# Side-chain swaps in a minibinder against an Actinomycetota toxin

The target, a toxin from Actinomycetota or possibly one domain of it: MEYLFAKSARKHKIGRAHALFVIAKNAPVEFAALAGKSSRLYWIGQDSRGVELEIIGVQLESQILIIHVMPRNFRRIKRRRSNEKG

The starting minibinder, of 82 residues: MKELLEKLKKEFEELMKKDSDVKNFDPESIMAYYLMFNVDYARENKSLSKEERKEFVELLAKILAEEGYTFDEKRVLELILQ

Predicted starting complex, target first:
């Protein structure tokens, strides 16, 4: 399977090798419109450094376009700050 | 459990106002991001029992189905139970 990395996937400065490690070690969650159109794939798992990543990909004909790679603690920080403000 | 998911939806709506990642996503990717948001909450919330985690996934699946989407519920539950 060939993986392409969109500009949005580089936003959090995670190298593609770390993302590919997670993808290789974890089964994705498939997510799709009920109308049977294009699907998304997402992964959660640790890279080789032990950093847990979240990843979103778009399923293309013969490739997967990775559009999002983020350390999961960034999401927890965002959520915690929102809750603390009340 | 419905009240929790309503709270989480409101929190996600607030996140969308601030989150630059979401601004560039198409609608299907936004909904996948919403699913990931809920999965992250359930993984972090240690007060949920195994039975409550199953109910969480079932209700989330119904909410997403009402929006016209489906996801791999078994795989999501596996992630939440890790």
């Amino acid at each position: 399977m060939e993986y392409l990395f969109a500009k949005s996937a580089r936003k959090h400065k995670i190298g593609r090798a770390h993302a590919l490690f997670v993808i290789a070690k974890n089964a994705p969650v498939e997510f799709a419109a009920l109308a049977g159109k294009s699907s998304r794939l997402y992964w959660i798992g640790q890279d080789s450094r032990g950093v847990e990543l979240e990843i979103i990909g778009v399923q293309l004909e013969s490739q997967i376009l990775i559009i999002h790679v983020m350390p999961r603690n960034f999401r927890r920080i965002k959520r915690r700050r929102s809750n603390e403000k009340g | 459990m419905k009240e929790l998911l309503e709270k989480l939806k409101k929190e996600f709506e607030e996140l969308m106002k601030k989150d630059s990642d979401v601004k560039n996503f198409d609608p299907e990717s936004i909904m996948a991001y919403y699913l990931m948001f809920n999965v992250d909450y359930a993984r972090e919330n240690k007060s949920l029992s195994k039975e409550e985690r199953k109910e969480f996934v079932e209700l989330l699946a119904k909410i997403l189905a009402e929006e016209g989407y489906t996801f791999d519920e078994k795989r999501v539950l596996e992630l939440i139970l890790q």

The site centres on the target's strands, which carry V29, F31, R40, Y42, I56, I67 and H68, with K11, H12 and R72 around them. The binder meets it mainly with a loop, its second helix and a short strand. All structures and binding changes here come from computation, not from experiments. Each design is compared with the parent, the best sequence up to that point, which is initially the starting binder.

## S29->G + F71->Q

Binder S29, in the second helix, hydrogen-bonds to target R40, while F71, in the strand, rests against target F31. Together, the swaps push predicted binding sharply downward. The complex has no reliable pose, so new contacts cannot be read. Losing a hydroxyl, loosening a helix and making an aromatic contact polar could all contribute.

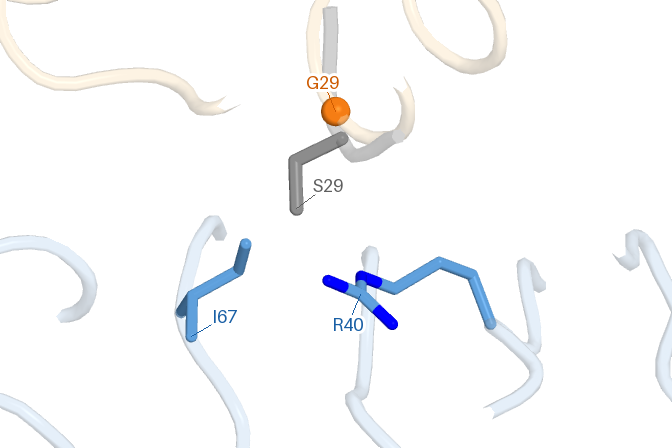
S29->G, laid onto the parent's pose near target R40 and I67, with the old side chain gray, the new one orange and target residues blue. The close-ups each come from a single predicted structure, whose polar contacts are dashed; the text counts only contacts that most of the models share.

## L35->I + F71->V

Binder L35, in the second helix, and F71 both lean on target F31. Following these swaps, the modelled complex shows severely impaired binding. I35 keeps that contact and adds target Y42, but V71 only grazes target V29, E30 and F31. Valine may be too short to replace the ring, although isoleucine could share the blame.

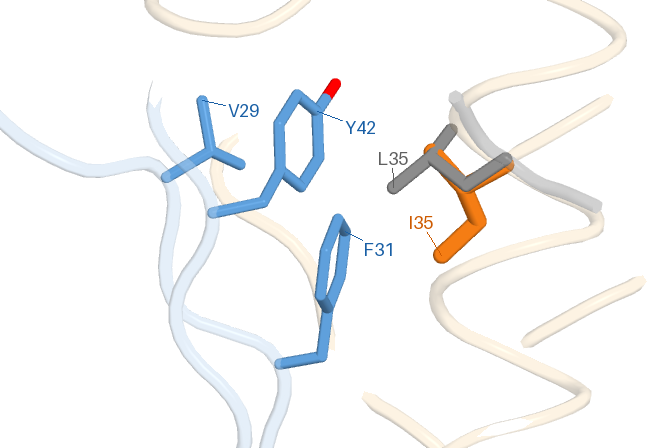
L35->I with target V29, F31 and Y42.

## S20->E + Y69->M

Binder S20, in the loop, hydrogen-bonds to target K11, and Y69, in the strand, lies against target F31 and A33. The pair lowers predicted affinity. E20 finds no lasting partner, whereas M69 keeps both contacts and adds target A32. A flexible chain may be a poor substitute for a flat ring, but this design alone cannot separate the swaps.

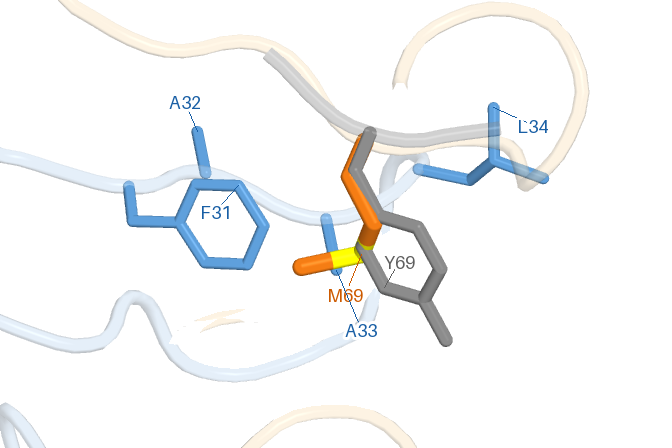
Y69->M with target F31, A32, A33 and L34.

## L35->I + R75->P

Binder L35 contacts target F31. Binder R75, in the fourth helix, hydrogen-bonds to the backbone of target A27 and lies along A27 and V29. With these swaps, the binder is expected to bind less readily. I35 still meets target F31, but binder M31, L64 and Y69 lose it, and P75 merely brushes target V29. Proline cannot donate arginine's hydrogen bond and may distort the helix.

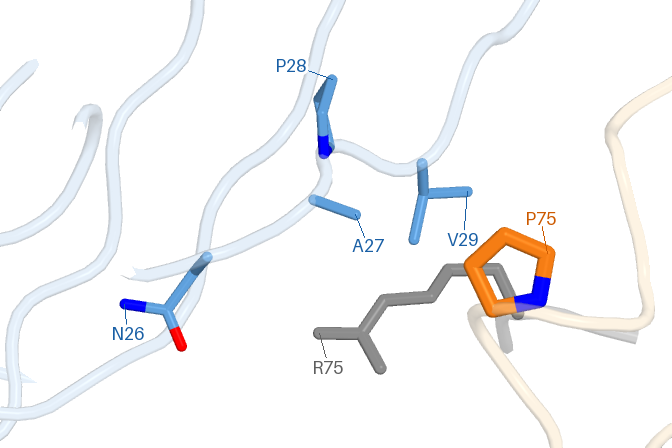
R75->P with target N26, A27, P28 and V29.

## Y69->V

Here binder Y69, which covers target F31 and A33, changes alone. The swap pushes computed binding downward. V69 retains target F31 but not A33, and neighbouring binder T70 loses its packing against target A32. Valine suits strands, yet apparently covers too little of this nonpolar surface.

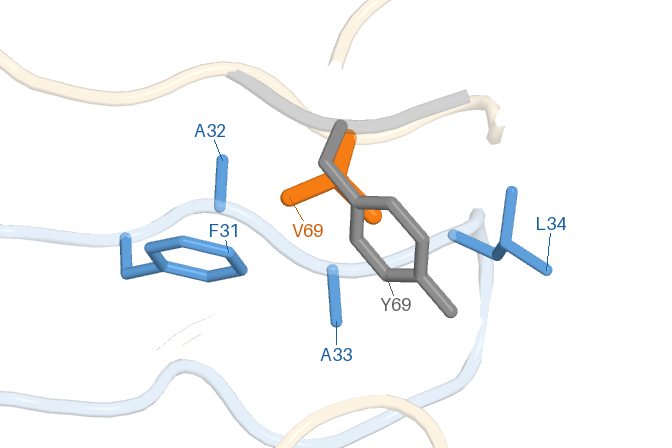
Y69->V with target F31, A32, A33 and L34.

## S20->E

Binder S20, the hydrogen-bond partner of target K11, now changes alone. Following the swap, the complex shows essentially unchanged predicted binding, and the parent stays. E20 makes a backbone hydrogen bond to K11, with no salt bridge despite the opposite charges. This tolerance points to Y69->M as the likelier liability in the earlier pair, suggesting that reach alone cannot replace tyrosine's ring.

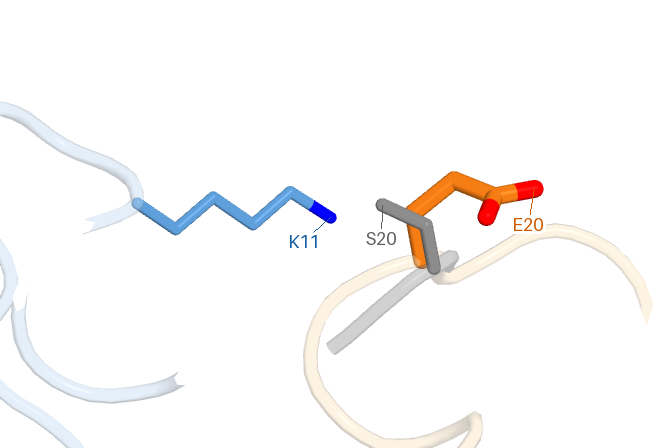
S20->E with target K11.

## L15->E + F37->K

Binder L15, in the first helix, contacts target K78, and F37, in the second, contacts target R79. These swaps keep modelled affinity about the same and are not retained. E15 has no persistent contact, and K37 sits near the like-charged target R75. Both original contacts seem dispensable, although a new salt bridge from binder E44 to target R72 may offset some loss.

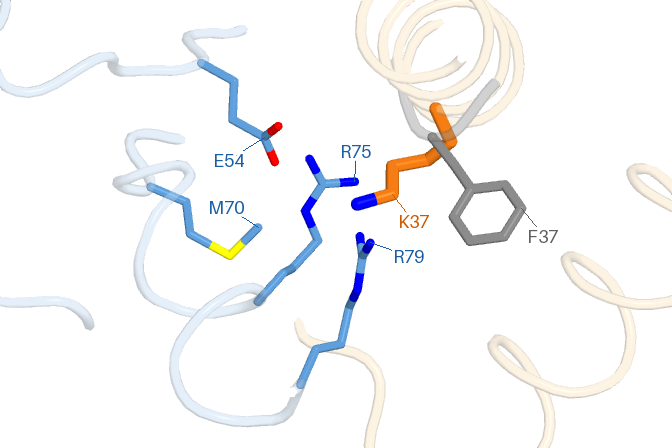
F37->K with target E54, M70, R75 and R79.

## S29->N + Y41->W

Binder S29 hydrogen-bonds to target R40, while Y41, further along the helix, scarcely reaches target R79. Carrying both swaps, the binder is predicted to bind less readily. N29 keeps the hydrogen bond and adds target I67, while W41 makes no stable contact. Binder D21 and F25 both lose their packing on target H68, so one of the larger side chains may displace the loop.

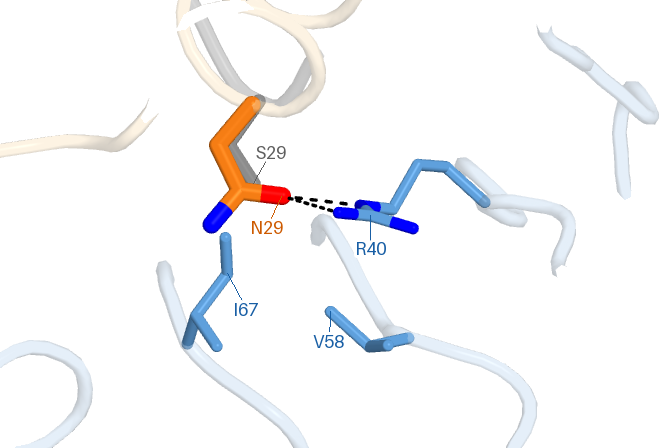
S29->N with target R40, V58 and I67.

## S29->T

Binder S29, the partner of target R40, is swapped by itself. This pushes predicted binding upward, and the design becomes the parent. T29 preserves the hydrogen bond and gains target I56 and I67, although binder F25 gives up I67. Threonine probably suits this mixed surface because it keeps a hydroxyl for the arginine and adds a compact methyl group for the isoleucines. Glycine offers neither, and asparagine brings a polar amide instead.

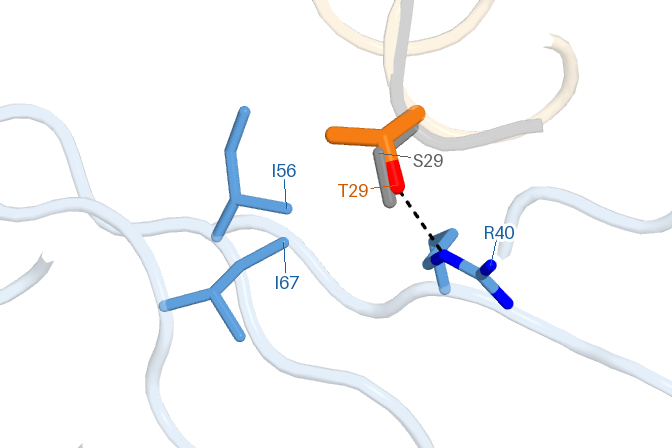
S29->T with target R40, I56 and I67.

## F25->M

In the parent, binder F25 extends from the loop onto target H68. Following its replacement, the computed complex shows greatly impaired binding. M25 makes no steady contact, and hydrogen bonds from binder S20 to target K11 and from binder D21 to target H12 disappear. The ring probably anchors the whole loop in a way that flexible methionine cannot.

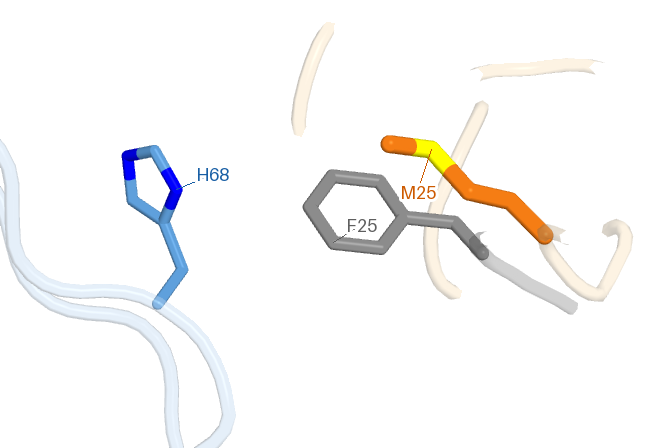
F25->M with target H68.

## D40->S

Binder D40, in the second helix, forms salt bridges with target R72 and R79 and lies against target R75. The swap lowers expected affinity. S40 hydrogen-bonds to target E54 and still touches R72, which gains a salt bridge from binder E44. These substitutes apparently fall short of a carboxylate placed among the target's arginines.

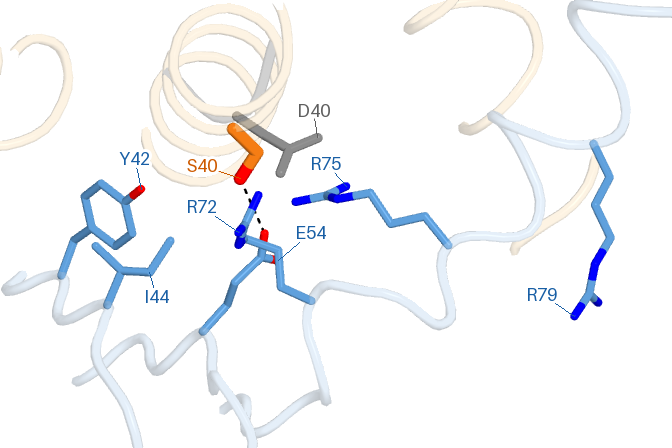
D40->S with target Y42, E54, R72, R75 and R79.

## L15->M + T70->V

Binder L15 contacts target K78. Binder T70 pairs its backbone with target A32 and rests on target L34. So modified, the binder is predicted to bind less readily. M15 has no lasting contact, while V70 preserves the pairing and adds packing on A32. These local contacts do not readily explain the decline, though the binder's loop also loses some hold on target K11 and H68.

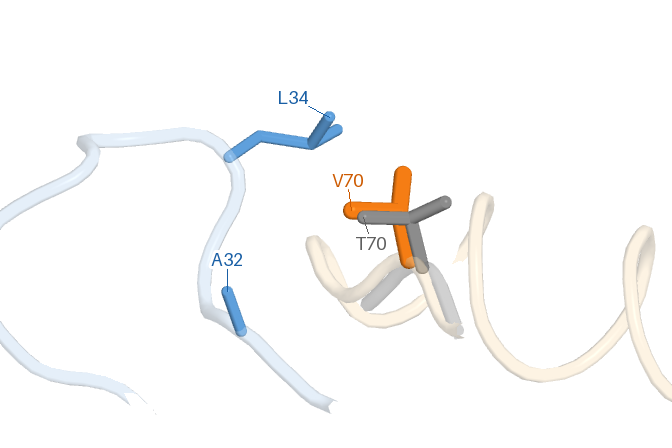
T70->V with target A32 and L34.

## L15->K + E28->I

Binder L15 touches target K78, while E28, early in the second helix, hydrogen-bonds to target S38 and forms a salt bridge with target R40. The pair pushes modelled binding upward and becomes the new parent, with T29 retained. K15 has no steady partner, but I28 settles against target F31, A33 and R40. Extending the nonpolar cluster may be worth more than an exposed salt bridge, especially as binder D26 still pairs with R40. Neither swap is tested alone, so the credit remains uncertain.

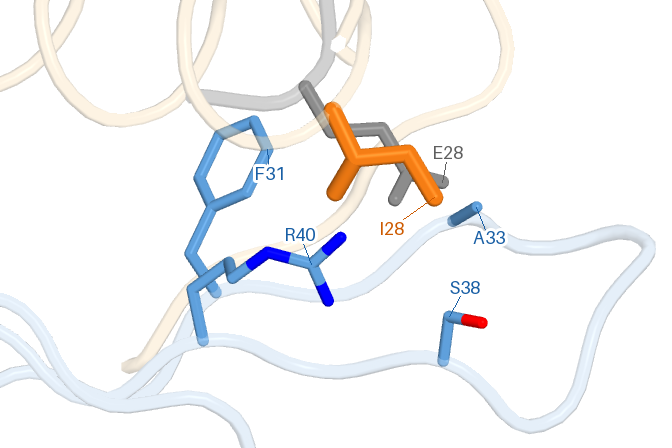
E28->I with target F31, A33, S38 and R40.

## I30->L + D40->S

Binder I30, in the second helix, has no regular target contact, and D40 forms a salt bridge with target R72. Following these swaps, the complex shows impaired predicted binding. L30 likewise stays off the target, and S40 offers R72 only a hydrogen bond. This agrees with the earlier cost of removing the charge, though L30 may also matter.

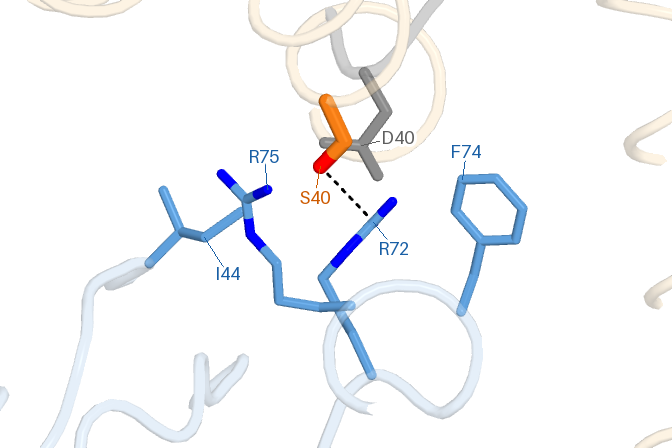
D40->S with target I44, R72, F74 and R75.

## F71->A + R75->P

Binder F71 rests on target F31, while binder R75 holds the backbone of target A27 and lies along V29. The combination lowers computed affinity steeply. A71 still touches F31, though with only a methyl group, and P75 hardly reaches V29. A cavity beside a distorted helix would plausibly weaken this edge. Every design lacking F71 suffers a large predicted loss, but each also carries a second swap.

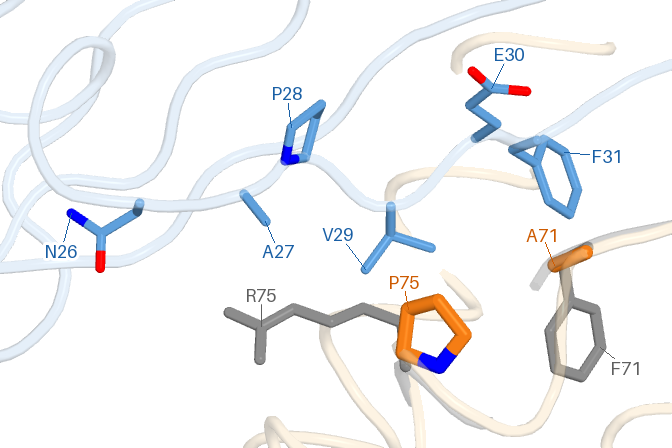
F71->A + R75->P with target A27, V29, E30 and F31.

## F25->M + I28->L

Binder F25 now contacts target I56 and H68, and I28 contacts target F31, A33 and R40. With both replaced, the binder is expected to bind far less readily. L28 keeps F31 and R40 and trades A33 for target A32, S38 and S39. M25 again disengages, and the loop loses hydrogen bonds to target K11 and H12. Since F25->M alone causes a large predicted loss, this result says little about leucine.

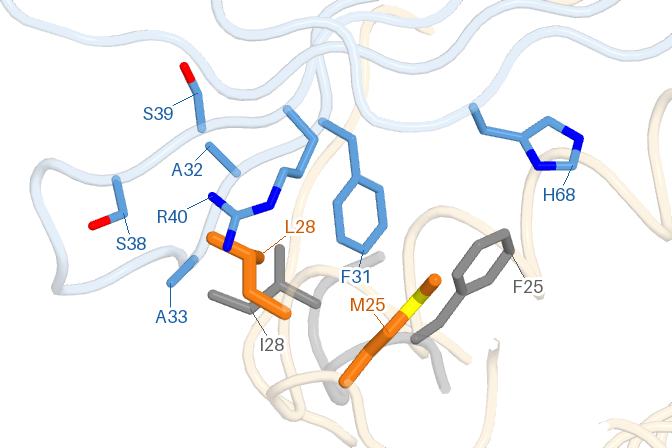
F25->M + I28->L with target F31, A32, S38, R40 and H68.

## The resulting binder

The best design carries L15->K + E28->I + S29->T. Its modelled interface is confident, and its predicted binding is much better than that of the start.

Its sequence: MKELLEKLKKEFEEKMKKDSDVKNFDPITIMAYYLMFNVDYARENKSLSKEERKEFVELLAKILAEEGYTFDEKRVLELILQ

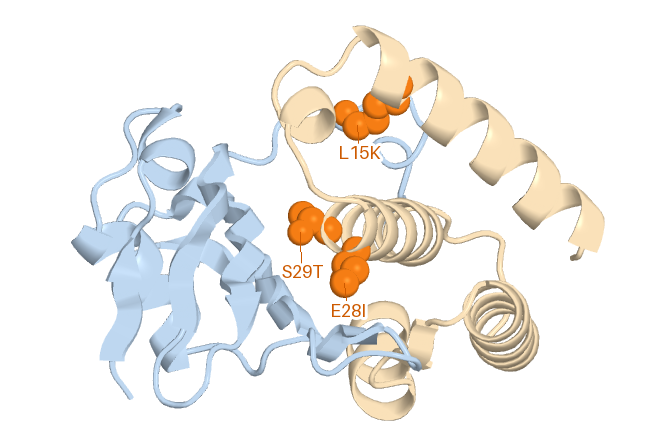
The whole final complex, with the target pale blue, the binder pale orange and the side chains that differ from the start as orange spheres.

## What this target wants from a binder

The predictions favor a nonpolar cluster around target F31, built from binder I28, M31, A32, L35, Y69 and F71, preferably with rings at 69 and 71. Alongside it, binder G68, T70 and D72 make backbone hydrogen bonds to target L34, A32 and E30. Binder F25 appears to anchor the loop at target I56 and H68, helping D21 meet target K11 and H12.

Among polar positions, the predictions favor threonine at binder 29, serving target R40, I56 and I67 together, and an acid at binder 40, facing target R72. Binder R75 seems worth keeping for the backbone of target A27, whereas binder positions 20 and 37 look more tolerant. They argue against replacing the binder's rings at 25, 69 and 71 with smaller or more flexible side chains, removing the charge at 40, or placing proline at 75, with the evidence at 71 and 75 coming only from paired swaps.